# Reshaping an antibody interface with a cyanobacterial HEPN domain protein

The starting design is an antibody Fv that sits against a mostly helical surface of a HEPN domain-containing protein from Cyanophyceae. All complexes here are modeled, and the binding outcomes are predictions drawn from them, not measurements.

Target: MDTYHRQCQLGASRRRLEDALKLHEQKRWTGAIYLGGYAVECALKSLICYEQGKNHFKETTVFQKIQGARLHNLTNLLNELKYIEKSIQLDRSGIYKAAWKLVSSMWDNDELRYSDKLGDEEDSEKFIAAVKILHTFFLARQNEAS

Starting design: VH: QVQLLESGAELARPGASVKLSCKASGYDLADHEMQWVRQRPGQGLEWIGAIYAKKGDIRYSQKFKGKATLTADTSSSTASMQLSSLASEDSAVYYCARLPSLKNYWGQGTSVTVSS VL: DIQMTQSPSSLSASLGGKVTITCKANQDIGFLLAWYQHKPGKGPRLLIYYSPNLKSGISSRFSGSGSGRDYSFSISNLEPEDAATYYCLQDERKIKTFGGGTKLEIK

This is the structural model for those sequences.
């Protein structure tokens, strides 16, 4: 199955969340944050496919518009989901807005990839909690369970 | 198995100091914060402070600044709390704990009784 | 330090019933609020590690909700083992604060 297929992105999202939890159990705090962010990224890419009615991320207008390293910027991906982004900002509970703020501010792909010293246990626990909240939300918006 | 074993009961006079200890086993004390909590008779839980020995990070609730002093010795795997200028309201059970929520371990509690 | 107001301070409920406990922070703590169960002679037991995230192995009869300043915790289908004191704990910053506690009795 091609890695740009929506179902591949959806499956990767679930696997990266499982991986983040296992890394946290093994005291690999920075690694847990790193892989947890990819769970959100893959969920967003799958959701973009779903919203545009495409089976393949390469077929989306987002792929044509945003390329290379910018596809790892969570805010760039969310900006392409204007109704979802609006839903986060307008939700009366405020929980998705708070979770997004934590994830988007903490996840620095390049720094996390090459350094084991950026997070501690508390950072990892808070980050994973935020990822779970967002993962459930983004999957529900494409008729999927976490 | 992770265990947090606290020192024995303390009996003290007003104005004295006591030092409570918490020996961690089953994990490396350097890798995690140690938290301290008290419970006065008939009262709820109160957070005192935390120490992260590896980073030298020590934090106190405002109420316990000047009352509690936290230290840790990673070579003996022991965290300690000194309580100074004891008064009757400091009579309580004191716990050491690990409080990131997912790794929630507590010591058995140390009773401190302050009386004339 | 952030102040937490927990209510009620005590309550009684029947087996099979449902209870709801609230905590209110005096400032925005995002969603970083945990819920603990504390029984005499035992250490506190973590139920919900950050609202609404249930800790692995904890019964789905326990639930948490809320964000910002206002949080709720519920126990459904009450069992005798649920008799305990329950605490919220805010963890938004490295300085933590417990709520005052809620003593639950099962009739």
């Amino acid at each position: 199955m091609d890695t740009y297929h929506r179902q591949c992105q959806l499956g990767a999202s679930r696997r990266r969340l499982e991986d983040a939890l296992k890394l946290h159990e093994q005291k690999r705090w920075t690694g847990a944050i790193y892989l947890g962010g990819y769970a959100v990224e893959c969920a967003l890419k799958s959701l973009i496919c779903y919203e545009q009615g495409k089976n393949h991320f390469k077929e989306t207008t987002v792929f044509q518009k945003i390329q290379g390293a910018r596809l790892h910027n969570l805010t760039n991906l969310l900006n392409e989901l204007k109704y979802i982004e609006k839903s986060i900002q307008l939700d009366r509970s405020g929980i998705y807005k708070a979770a997004w703020k934590l994830v988007s501010s903490m996840w620095d792909n390049d720094e996390l990839r090459y350094s084991d010293k950026l997070g501690d246990e508390e950072d990892s626990e808070k980050f994973i909690a935020a990822v779970k909240i967002l993962h459930t939300f983004f999957l529900a918006r494409q008729n999927e369970a976490s | 198995q992770v265990q947090l074993l606290e020192s024995g009961a303390e009996l003290a006079r007003p104005g004295a100091s006591v030092k409570l200890s918490c020996k961690a086993s089953g994990y490396d004390l350097a890798d995690h914060e140690m938290q301290w909590v008290r419970q006065r008779p008939g009262q709820g839980l109160e957070w005192i402070g935390a120490i992260y020995a590896k980073k030298g990070d020590i934090r106190y609730s405002q109420k316990f600044k000047g009352k509690a002093t936290l230290t840790a010795d990673t070579s003996s795997s022991t965290a300690s709390m000194q309580l100074s200028s004891l008064a009757s309201e400091d009579s309580a059970v004191y716990y050491c704990a690990r409080l990131p929520s997912l790794k929630n371990y507590w010591g058995q509690g140390t009773s401190v009784t302050v009386s004339s | 330090d952030i102040q937490m107001t927990q209510s009620p301070s005590s309550l009684s409920a029947s087996l099979g019933g449902k209870v709801t406990i609230t905590c209110k922070a005096n400032q925005d703590i995002g969603f970083l609020l945990a819920w603990y169960q504390h029984k005499p002679g035992k250490g506190p037991r973590l139920l919900i590690y950050y609202s609404p995230n249930l800790k692995s192995g904890i019964s789905s009869r326990f639930s948490g909700s809320g964000s910002g300043r206002d949080y709720s915790f519920s126990i459904s289908n009450l069992e005798p083992e649920d008799a305990a004191t329950y605490y919220c704990l805010q963890d938004e910053r490295k300085i933590k604060t417990f709520g005052g506690g809620t003593k639950l009795e099962i009739k």

H: and L: mark the antibody's heavy and light chains, each numbered sequentially; unprefixed residues belong to the target. Both chains bring charged side chains to the target's acidic Asp120, Glu121 and Glu122, while the light chain covers a nonpolar patch around Ile95, Ala129 and Ile133. Each round mutates the best design so far, called the reference.

## Round 1

Glutamate goes in place of H:Lys55, a CDR-H2 residue salt-bridged to Asp120. This variant is one to drop, with far worse predicted binding. It has no reliable placement on the target, possibly because an attraction has become a repulsion.

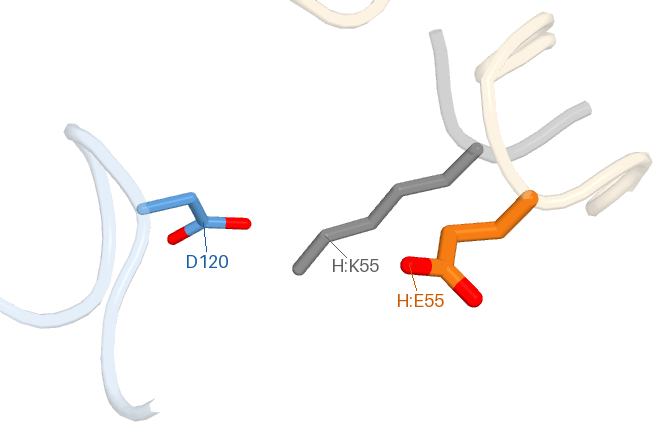
Glutamate in place of H:Lys55 near Asp120, with the old side chain gray, the new one orange and the target blue. Dashes in these pictures mark polar contacts in a single prediction; some don't hold up in repeat predictions, and the text doesn't count them.

## Round 2

Tryptophan goes in place of L:Asn53, which rests on Ala129 from CDR-L2. Applied to the reference, it is predicted to strongly disfavor binding. No dependable complex emerges, so crowding by the large indole is only a guess.

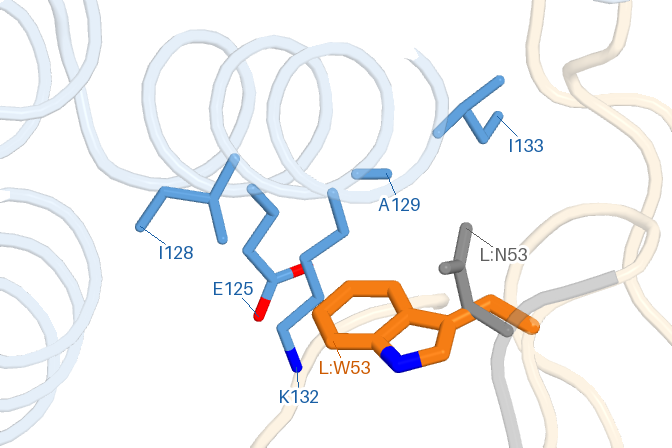
Tryptophan in place of L:Asn53, with Ile128, Ala129 and Lys132.

## Round 3

Tryptophan goes in place of L:Phe31, whose CDR-L1 ring nestles among Ile95, Ala98, Ala99, Leu102, Ala129, Ala130 and Ile133. The antibody is now expected to bind much less readily. Its position is uncertain, but this pocket may suit a single ring better than a fused pair.

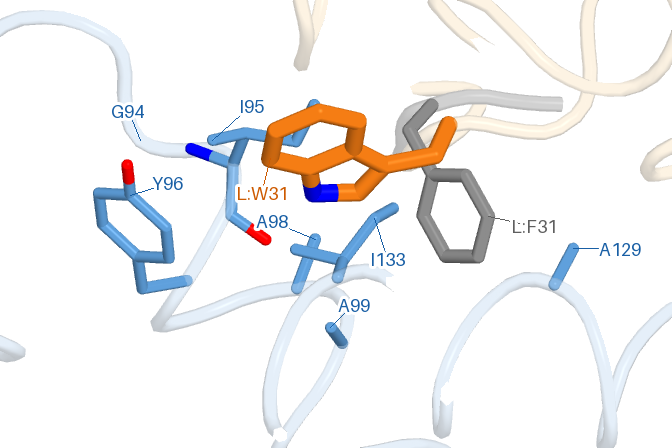
Tryptophan in place of L:Phe31, overlaid on the earlier pose with Ile95, Ala98 and Ile133.

## Round 4

Leucine goes in place of L:Asp91 in CDR-L3. The aspartate lies near the similarly charged Glu122, and its backbone hydrogen-bonds to Lys126. For predicted binding, the mutation is highly beneficial, and it enters the reference.

The backbone bond survives, L:Glu92 adds another to Lys126, and H:Pro100 settles against Glu122. Relief of charge repulsion probably outweighs what is lost: the H:Lys55 bridge to Asp120, the L:Tyr49 bond to Lys132 and the L:Pro52 contact with Ile133.

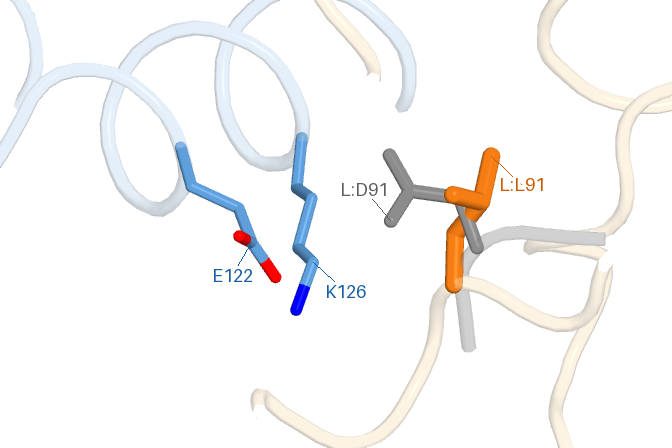
Leucine in place of L:Asp91, with Glu122 and Lys126.

## Round 5

Histidine in place of H:Leu102 (CDR-H3) comes with tyrosine in place of L:Lys96 (CDR-L3). The leucine's backbone bonds to Glu125, and the lysine pairs with Glu122. The variant is dropped, as modeled binding is far worse.

Histidine keeps the backbone bond, while tyrosine leans on Glu122 and hydrogen-bonds to it. A neutral partner may be a poor substitute for a salt bridge, though neither mutation is tested alone.

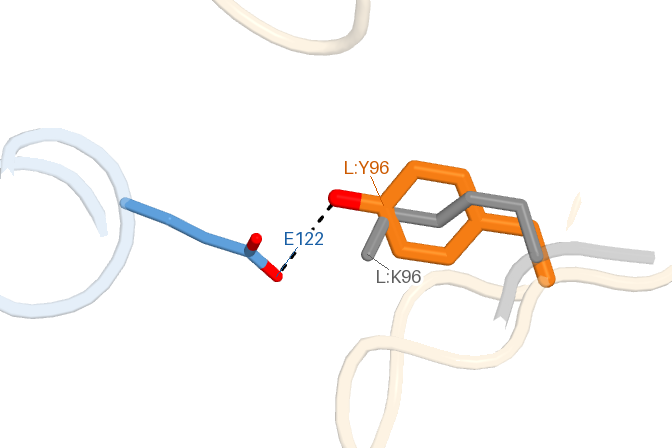
Tyrosine in place of L:Lys96, with Glu122.

## Round 6

Glutamate goes in place of H:His32 in CDR-H1, which contacts Trp29 and hydrogen-bonds to Glu121. The change is computed to be binding-neutral and is not kept.

The glutamate pairs with Lys27 but sits near Glu121. Salt bridges also form from H:Lys55 to Asp120 and H:Lys103 to Glu121, so gains may simply offset the repulsion and lost packing.

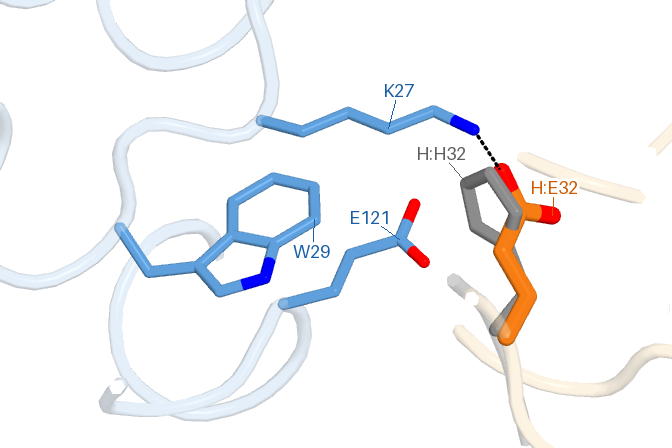
Glutamate in place of H:His32, with Lys27, Trp29 and Glu121.

## Round 7

Tryptophans go in place of both L:Gly30, which grazes Ala98, and L:Phe31 in its nonpolar pocket. The antibody is predicted to bind far less readily.

Both indoles reach Ala98, but L:Trp31 misses Ala99 and Leu102. Elsewhere H:Ser101 gains a bond to Glu125, while H:Arg98 loses its bridge to Glu121. Round 3 suggests that L:Trp31 alone could account for the decline.

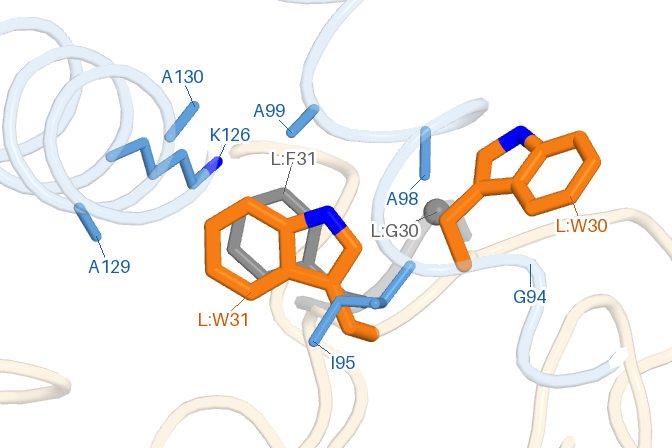
Tryptophans in place of L:Gly30 and L:Phe31, with Ile95, Ala98 and Ala129.

## Round 8

Aspartate goes in place of H:Tyr52, a CDR-H2 residue that only brushes Trp29 and Asp120. For predicted binding this is neutral, and the reference stands.

The aspartate finds no lasting partner. The H:Arg98 bridge to Glu121 and the H:Pro100 contact with Glu122 also disappear, so the contacts do not explain the tolerance.

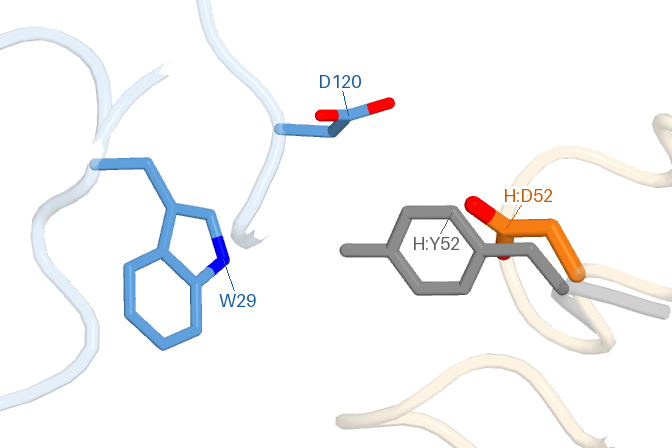
Aspartate in place of H:Tyr52, with Trp29 and Asp120.

## Round 9

Arginine goes in place of H:Glu33, which lies in CDR-H1 close to Asp120 and Glu122. This one is a keeper: it is predicted to bind better and becomes the reference.

Arginine forms a salt bridge with Asp120, although the L:Leu91 backbone lets go of Lys126. Turning repulsion into attraction is the likely benefit.

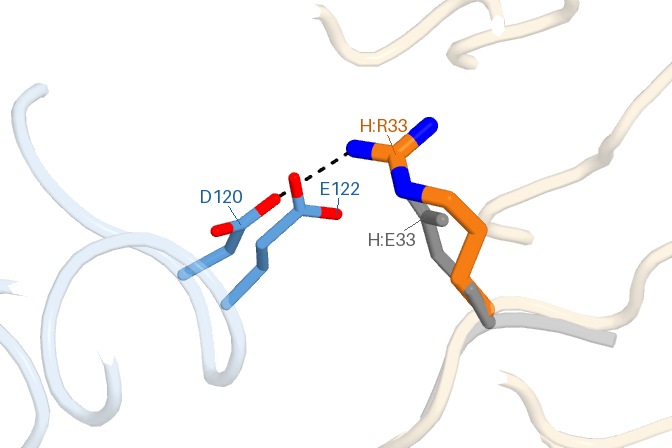
Arginine in place of H:Glu33, with Asp120 and Glu122.

## Round 10

Aspartate goes in place of H:Leu102, now in only marginal contact with Glu125. Applied to the reference, it leaves predicted binding about level and is set aside. The new acid lies near Glu125, but solvent may screen the charges at such a loosely engaged position.

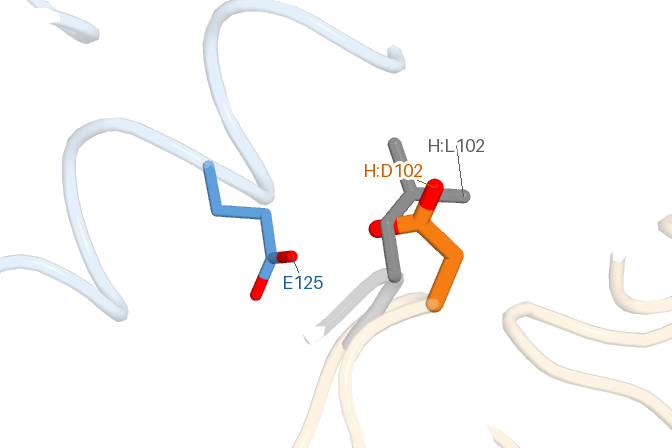
Aspartate in place of H:Leu102, with Glu125.

## Round 11

Phenylalanine in place of L:Leu32 (CDR-L1) accompanies asparagine in place of L:Ser51 (CDR-L2). The leucine lies against Lys126, and the serine skims Ile95. The antibody is now expected to bind less readily.

The ring contacts both Leu102 and Lys126, while the asparagine holds nothing consistently. L:Leu91 regains its bond to Lys126, but L:Lys96 now sits near that same positive charge. This repulsion may contribute; neither mutation can be singled out.

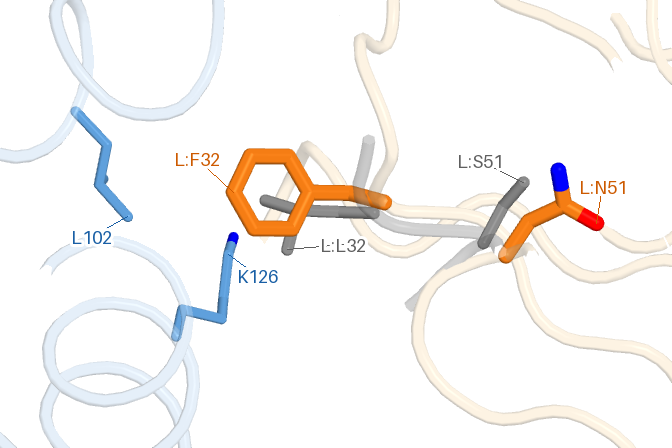
Phenylalanine in place of L:Leu32 and asparagine in place of L:Ser51, with Leu102 and Lys126.

## Round 12

Histidine goes in place of H:Lys55, now lightly touching Asp116, Lys117 and Gly119, and asparagine in place of L:Leu32 beside Lys126. For modeled binding, the pair is severely detrimental.

Histidine has no stable contact, while asparagine stays against Lys126. L:Ser67 and L:Leu91 gain contacts, and H:His32 stops packing against Glu121. Losing positive charge, nonpolar surface or both could be responsible.

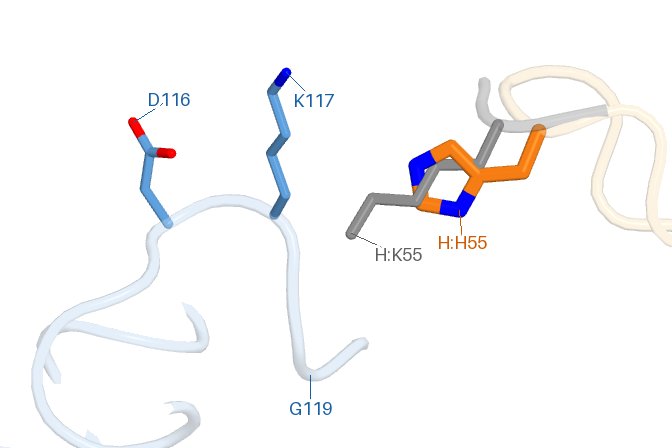
Histidine in place of H:Lys55, with Asp116, Lys117 and Gly119.

## Round 13

Arginine goes in place of L:Lys94 in CDR-L3, which bridges Asp120 and Asp123 and lies along Glu122. The prediction is no gain, no loss, so lysine stays.

Arginine adds a bridge to Glu122, but both it and L:Lys96 are near Lys126. The added attraction and repulsion plausibly cancel.

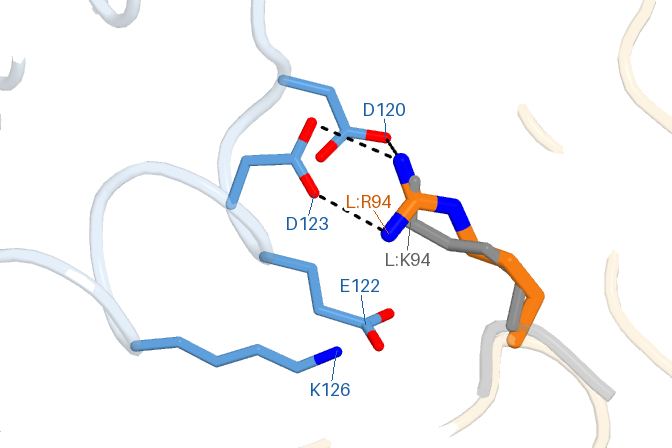
Arginine in place of L:Lys94, with Asp120, Glu122, Asp123 and Lys126.

## Round 14

Threonine goes in place of L:Phe31, still seated among Ile95, Ile133 and the pocket's alanines. Against the reference, this is computed to disfavor binding.

Threonine scarcely reaches Gly94 and Ala98. It probably leaves the pocket underfilled, and new contact between L:Pro52 and Ile95 does not compensate.

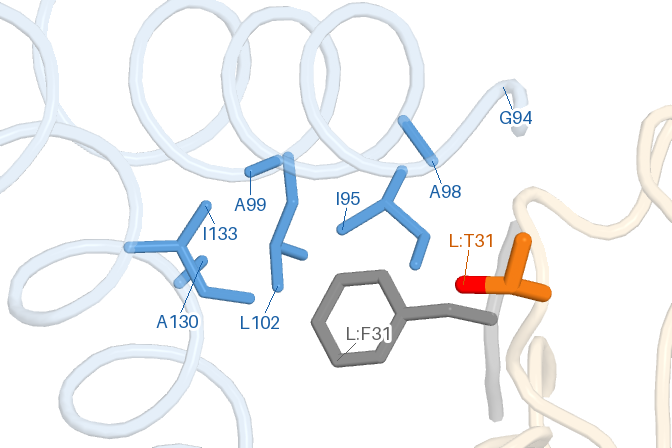
Threonine in place of L:Phe31, with Gly94, Ile95, Ala98 and Ile133.

## Round 15

Arginine goes in place of L:Tyr50, a CDR-L2 residue that hydrogen-bonds to Glu125 and spans Lys126 and Ala129. The antibody is predicted to bind much less readily.

It shifts on the target, with the arginine meeting Tyr34 and the Arg113 backbone, and L:Phe31 losing Ala99 and Ala130. The tyrosine ring seems to help set the docking geometry.

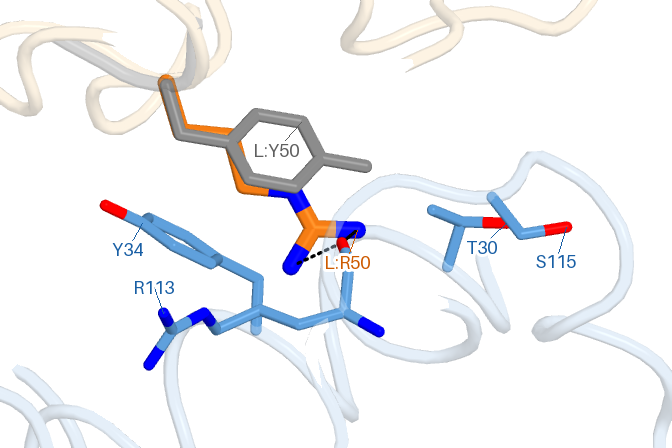
Arginine in place of L:Tyr50, with Tyr34 and Arg113 and the old binder overlaid on the new pose.

## Round 16

Phenylalanine goes in place of L:Asp28, the CDR-L1 salt-bridge partner of Lys101. For predicted binding, this is detrimental. The ring rests on Ala98, apparently too little to repay the lost charge pair.

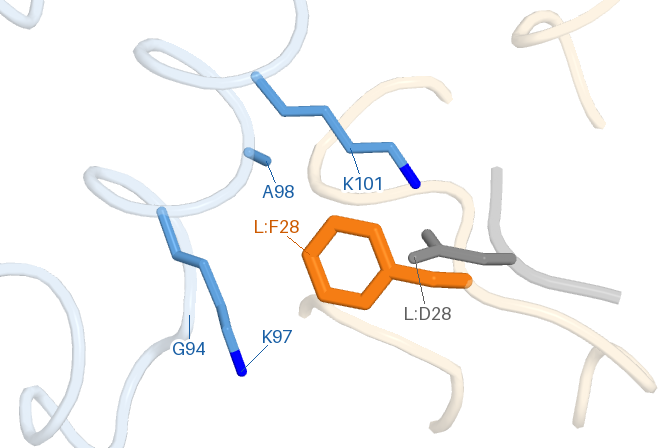
Phenylalanine in place of L:Asp28, with Ala98 and Lys101.

## Round 17

Alanine in place of H:Ser101 (CDR-H3) comes with phenylalanine in place of L:Pro52 (CDR-L2). The serine hydrogen-bonds to Glu125, and the proline just reaches Ile95. The variant is a keeper, with better predicted binding.

Alanine bonds to Glu125 through its backbone, while the ring covers Ile95 and Ile133. H:Pro100 takes over from H:His32 in packing against Glu121, and L:Leu32 reaches the target's Leu102. Fuller nonpolar coverage is a plausible reason, but the gain belongs to the pair.

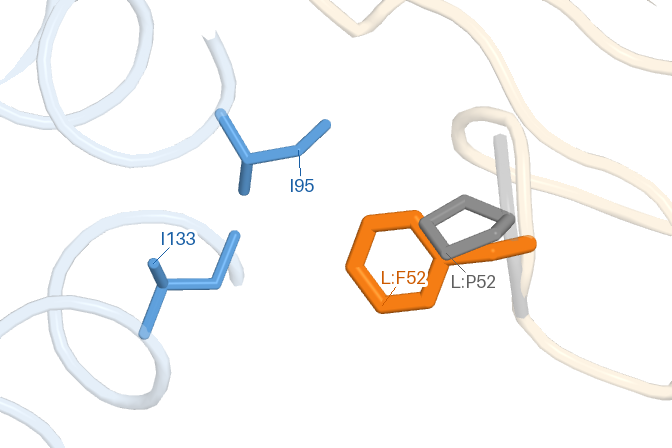
Phenylalanine in place of L:Pro52, with Ile95 and Ile133.

## What the target wants

The best design comes from round 17 and carries L:Leu91, H:Arg33, H:Ala101 and L:Phe52. It is predicted to bind far better than the start, with a confidently modeled interface.

Final design: VH: QVQLLESGAELARPGASVKLSCKASGYDLADHRMQWVRQRPGQGLEWIGAIYAKKGDIRYSQKFKGKATLTADTSSSTASMQLSSLASEDSAVYYCARLPALKNYWGQGTSVTVSS VL: DIQMTQSPSSLSASLGGKVTITCKANQDIGFLLAWYQHKPGKGPRLLIYYSFNLKSGISSRFSGSGSGRDYSFSISNLEPEDAATYYCLQLERKIKTFGGGTKLEIK

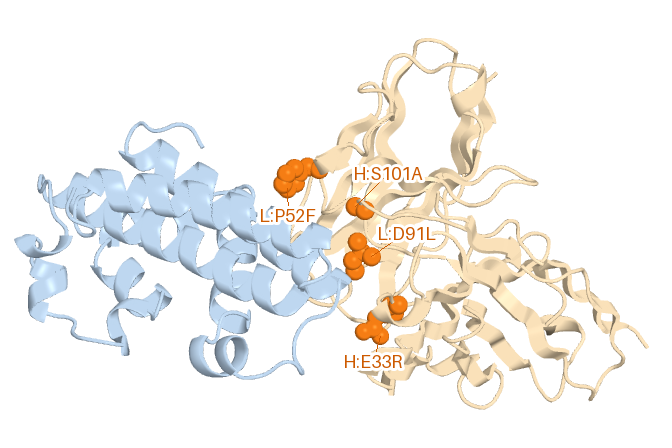
The final complex, with the target pale blue, the binder pale orange and side chains changed from the start as orange spheres.

The predictions favor positive side chains facing the target's acidic stretch from Asp120 to Asp123, supplied by H:Arg33, H:Arg98, L:Lys94 and L:Lys96, with an uncharged residue at L:91. Acids are best avoided at H:33, H:55 and L:91. Charge preference is local, though: acids are tolerated at H:32, H:52 and H:102, and L:Asp28 is worth keeping opposite Lys101.

On the nonpolar patch, they favor phenylalanine at L:31 over both the larger tryptophan and the smaller threonine. Around it belong L:Tyr50 across Glu125 to Ala129 and, on the evidence of paired mutations, L:Leu32 against Lys126 and L:Phe52 over the isoleucines. Tryptophan at L:53 and arginine at L:50 are strongly disfavored, so this surface appears to want well-fitted packing more than extra bulk or charge.